The target was an FCD domain-containing protein from Acidobacteriota.

Target sequence: MMVRARASQAGYPSRNLHGQIVHAIGRQILRGDLRPGEPVPVQRDLPASRTALREAIKVLAAKGLVETRPKTGTRVRTREAWNLLDPDVLAWRQAGAPPRPFLRSLTEVRNIIEPAAAALAAKRARAADIAAIERAYRDMEAAMPTEAVADVTPFVEADTRFHAAILQAGGNDILEQMSRVVYAALRVSLEATSRIPGSARASLPRHRAVLDAIRARKPRRAAEAMQRLVHRIARKVDVIPRRVGRGNLRHVETKDTKSKRRNDSTVKPRPTSS

Starting minibinder sequence: MTIEEDFERAARDLSYEQLASFLRRLAEYVESLIQSPNAEGMSDEEFEARAVAEMYKIAEEERAK

All structures and effects on binding reported here were computed, not measured in an experiment.

## Variant 1: A20R

Predicted binding was far weaker with A20R than with the starting sequence, which remained the working design. A20, in helix 2 of the binder, had rested against target F102, whereas the arginine variant could not be placed reliably on the target. A long, charged side chain probably did not fit where a methyl group had met an aromatic ring.

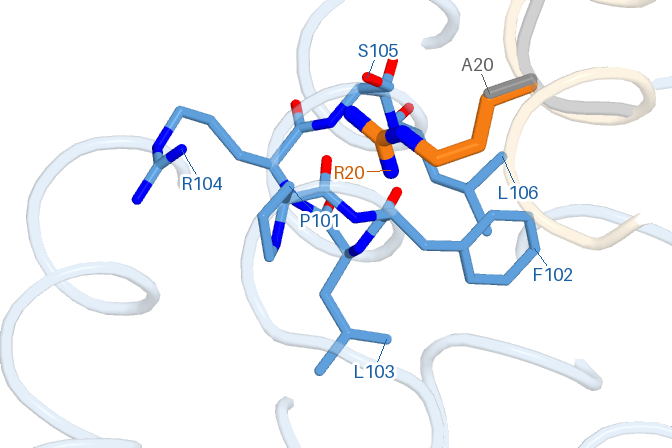
A20R is shown on the earlier design's pose near target F102, S105 and L106, with the old side chain gray, the new one orange and target residues blue. Only one of the repeated predictions is pictured each time, with dashes for its possible hydrogen bonds; some don't hold up in repeat predictions, and the text doesn't count them.

## Variant 2: F7V

The F7V mutation in binder helix 1 was computed to be unfavorable and was not kept. Phenylalanine had lain against both Q177 and M178 of the target, but valine reached only Q177. Since both side chains are hydrophobic, the result suggested that this position also needed enough length to meet the methionine.

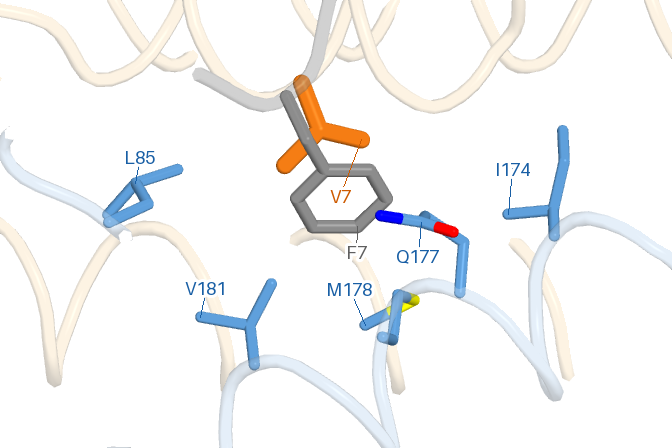
F7V is shown with target L85, I174, Q177, M178 and V181.

## Variant 3: L14E

With L14E, predicted affinity fell sharply, and the working design retained leucine. L14, in the loop before binder helix 2, had formed a backbone hydrogen bond to target R93. The variant gave no dependable bound arrangement. Glutamate offers the same backbone groups and might even attract an arginine, so this contact did not explain the loss.

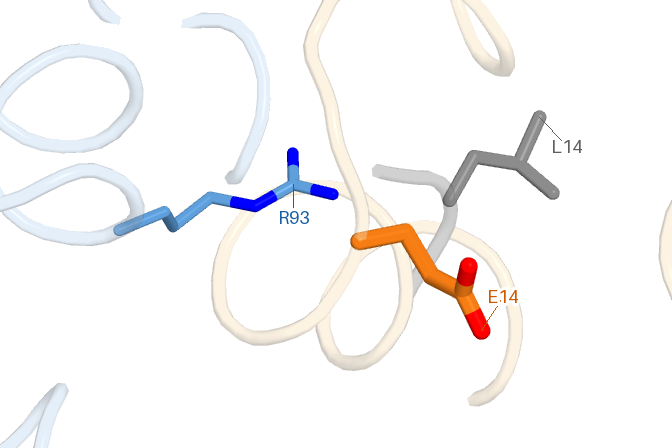
L14E is overlaid on the earlier design's pose beside target R93.

## Variant 4: A27V

The predicted effect of A27V was strongly negative, and the mutation was dropped. A27 in binder helix 2 had sat against target I112, but with valine the binder's position became uncertain. The two extra methyl groups may have crowded a closely fitted surface, and valine's branching near the backbone also suits a helix less well than alanine does.

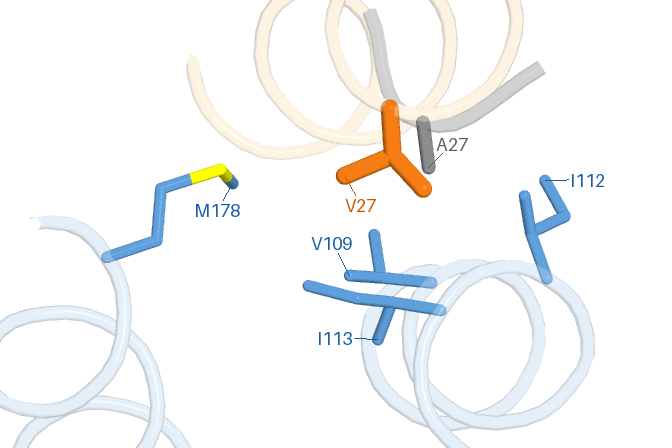
A27V appears among target V109, I112, I113 and M178.

## Variant 5: R12Q/L23A

The double mutation R12Q/L23A was computed to be highly unfavorable, and neither change was kept. Binder loop residue R12 had leaned on target L84, while L23 in helix 2 had grazed target L106, V109, M178 and V181. No trustworthy complex emerged for the variant. Shortening the leucine may have left a gap over that hydrophobic patch, but its effect could not be separated from the loss of the arginine.

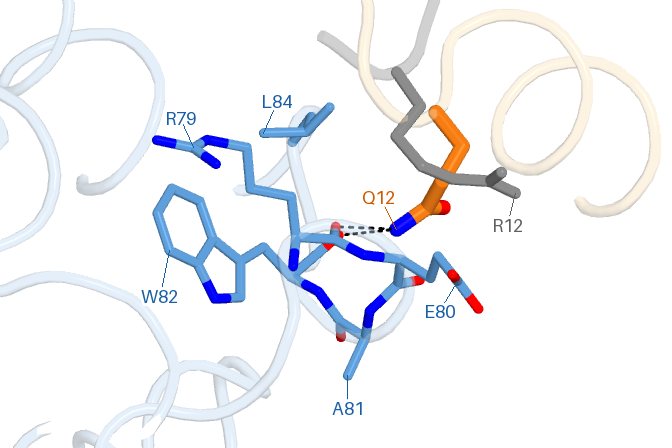
The R12Q mutation is shown near target R79, E80, W82 and L84.

## Variant 6: E31M

Predicted affinity rose with E31M, and this variant became the working design. Glutamate at this position in binder helix 2 had packed only against target I112. Methionine kept that contact and added target I113, A116 and L175. All of these residues are nonpolar, so the gain plausibly came from covering them with a hydrophobic side chain and avoiding the cost of partly burying a charge.

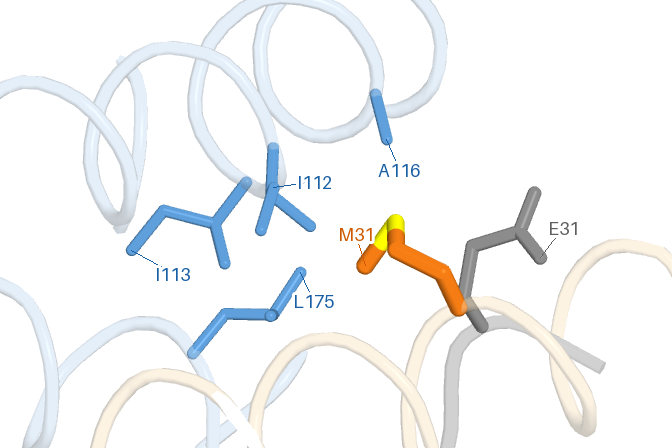
E31M is shown with target I112, I113, A116 and L175.

## Variant 7: A20G

A20G made predicted binding stronger and joined M31 in the working design. Alanine had pressed against target F102, whereas glycine only brushed F102 and S105. Glycine usually destabilizes a helix, so an improvement with less contact suggested that space was tight here and that removing the methyl group let binder helix 2 settle more comfortably. This reading also fitted the large predicted loss with arginine.

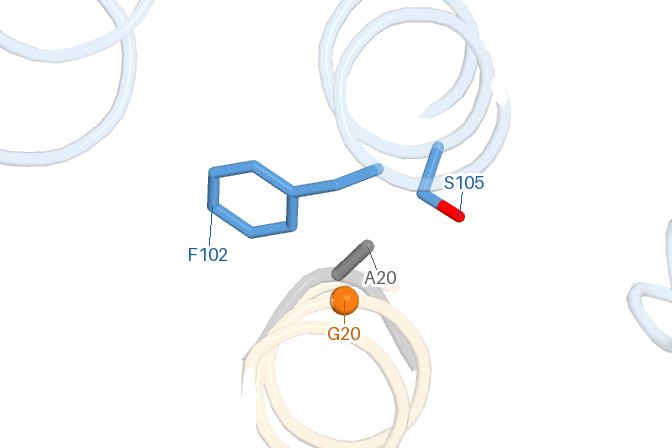
A20G is shown beside target F102 and S105.

## Variant 8: T2M/E8V

T2M/E8V had a negative predicted effect and was not carried forward. T2, near the binder's N terminus, had made glancing contact with target M1, and its methionine replacement found no consistent partner. In binder helix 1, E8 had rested on target N83, while valine lay against L84 instead. Losing a polar partner for the asparagine may have mattered, although either mutation could have been responsible.

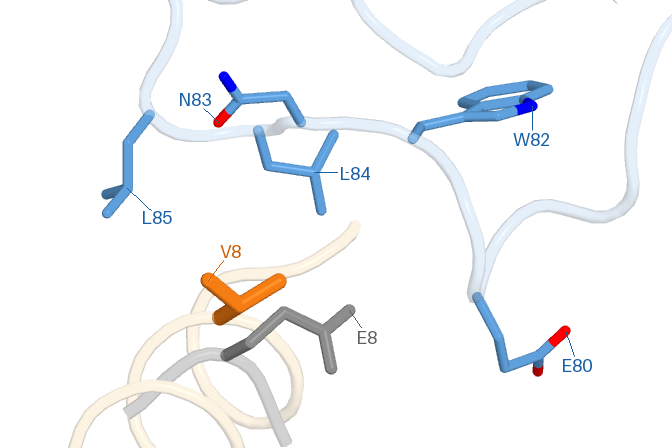
The E8V mutation appears with target E80, W82, N83, L84 and L85.

## Variant 9: D44R

Predicted binding was essentially unchanged by D44R, so the working design kept aspartate. D44 in binder helix 4 had no persistent contact with the target, and arginine only just reached target G171 and D173. A positive charge near an aspartate can be useful, but this marginal approach produced no salt bridge.

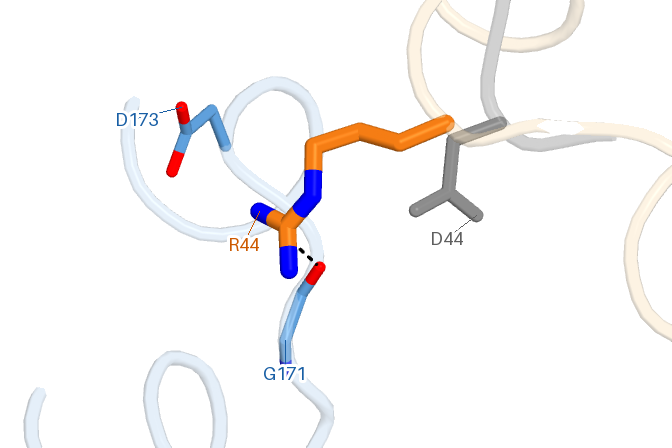
D44R is shown near target G171 and D173.

## Variant 10: L23V

Predicted affinity fell steeply with L23V, which was discarded. Leucine in binder helix 2 had lightly touched target L106, V109, M178 and V181, while valine packed against V109 and M178. The binder also shifted, gaining a salt bridge from its E4 to target R180 and a contact from its A27 to target M178.

These added contacts did not account for the loss. Leucine's greater reach or better fit to a helix may have supported the binder's seating, an inference consistent with R12Q/L23A, which also shortened this side chain.

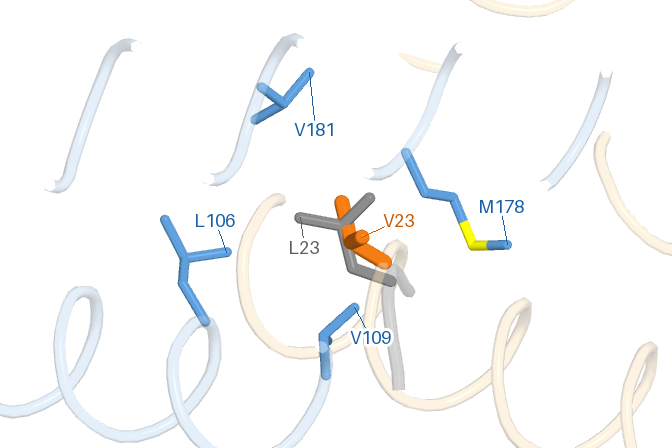
L23V appears among target L106, V109, M178 and V181.

## Variant 11: I3M

The I3M mutation was computed to be roughly neutral and was not adopted. Isoleucine in binder helix 1 had contacted target D173, I174 and Q177, and methionine retained D173 and I174. The binder moved so that its L26 and M55 met target I174 while its A51 lost that contact. The rearrangement appeared to exchange one set of packing interactions for another of similar value.

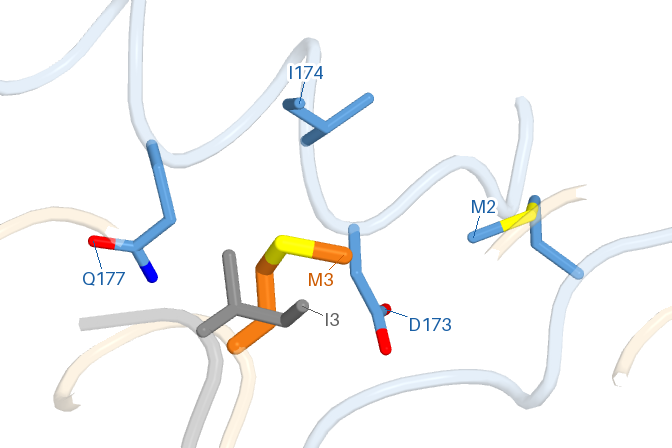
I3M is shown with target M2, D173, I174 and Q177.

## Variant 12: M31V

M31V was computed to be favorable, and valine replaced methionine in the working design. In the model used for this comparison, binder M31 lay against target I112 and A116. Valine contacted both as well as I113, and binder A27 gained a contact with target M178. Across glutamate, methionine and valine, the results suggested that position 31 preferred a nonpolar side chain, with a compact one allowing the neighboring turn of helix to pack more fully.

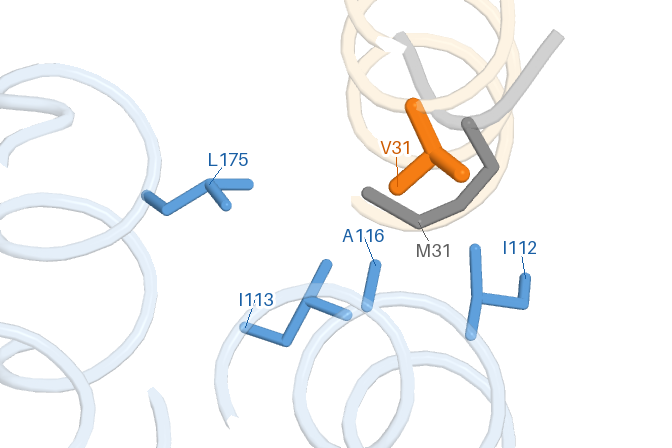
M31V is shown beside target I112, I113, A116 and L175.

## Variant 13: E8Q

With E8Q, predicted affinity stayed about level, and the working design was left alone. Binder E8 had no stable target contact in this comparison, whereas glutamine formed a hydrogen bond to target N83. Such a bond may add little when both groups could otherwise bond to water.

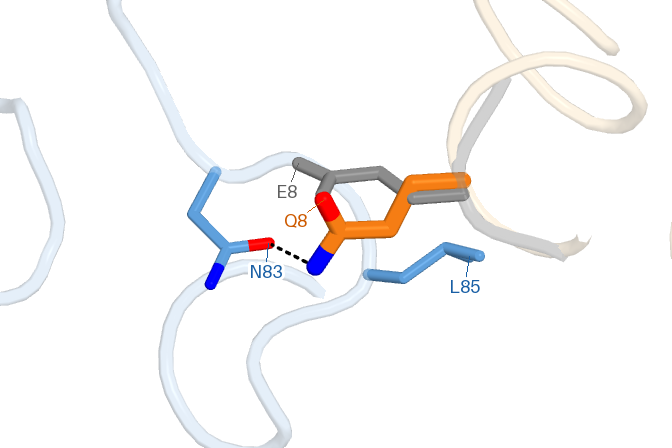
E8Q is shown near target N83 and L85, with the old binder laid onto the new pose.

## Variant 14: D44R/E48N

The predicted effect of D44R/E48N was positive, and both mutations entered the working design. Neither acidic residue in binder helix 4 had held a lasting target contact in the preceding design. In the variant, the binder shifted, and target D173 formed a salt bridge with binder R44 and a hydrogen bond with binder N48.

In the starting model, binder E48 had been close to the like charge of target D173, so the pair probably replaced some repulsion with attraction. D44R alone had been neutral in an earlier background and E48N was never tested alone, leaving open whether both were needed.

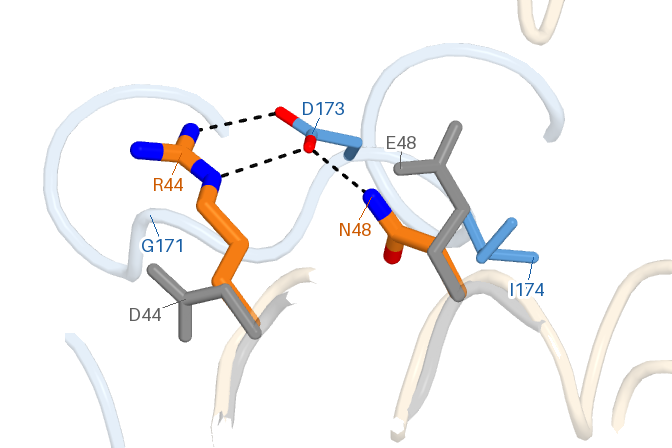
D44R/E48N is shown with target G171, D173 and I174, with the old binder laid onto the new pose.

## Variant 15: I3L/E8Q

I3L/E8Q made no appreciable difference to predicted binding and was not retained. Binder I3 had contacted target I174 and Q177, while leucine contacted D173 and I174. At binder position 8, glutamate and glutamine both packed against target N83 and hydrogen-bonded to it. Elsewhere, binder F47 gained target I174 and binder A27 lost target M178. These conservative mutations seemed to redistribute contacts without improving the overall fit.

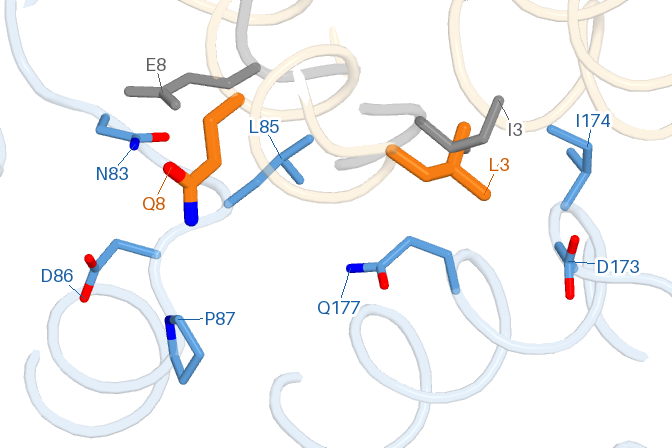
I3L/E8Q appears with target N83, L85, D173, I174 and Q177.

## Final design

Variant 14 was the best design overall. It carried A20G/E31V/D44R/E48N relative to the start, its interface was modelled with confidence, and its predicted binding was far stronger than that of the starting sequence.

Final minibinder sequence: MTIEEDFERAARDLSYEQLGSFLRRLAEYVVSLIQSPNAEGMSREEFNARAVAEMYKIAEEERAK

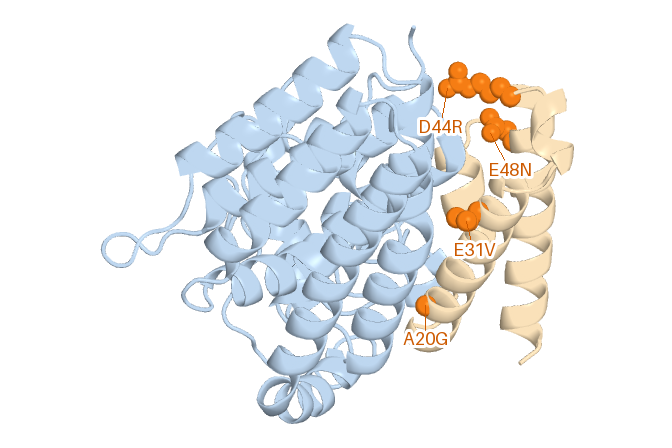
The whole final complex is shown with the target pale blue, the binder pale orange and the side chains that differ from the start as orange spheres.

## What the predictions favored

The predictions favored a closely fitted, largely nonpolar face on binder helix 2. Y16 and L19 covered target F102, A27 and V31 lay on the patch around target I112, and L26, V30 and I34 extended the packing across target M178, I174, L175 and L120. Of these positions, only 27 and 31 were varied. The preferred side chains among those tested were glycine at binder position 20, leucine at 23, alanine at 27 and a compact hydrophobic residue at 31, where valine ranked above methionine and methionine above glutamate.

Outside that helix, the models favored a large hydrophobic residue at binder position 7, able to reach target M178, and leucine over glutamate at 14. Opposite target D173, they preferred a positive residue at binder position 44 together with a neutral hydrogen-bonding one at 48. Methionine or leucine at position 3 and glutamine at 8 were tolerated without predicted gain.

The predictions argued against added bulk at binder positions 20 and 27, shorter side chains at 7 and 23, glutamate at 14 or 31, and a pair of acidic residues facing target D173.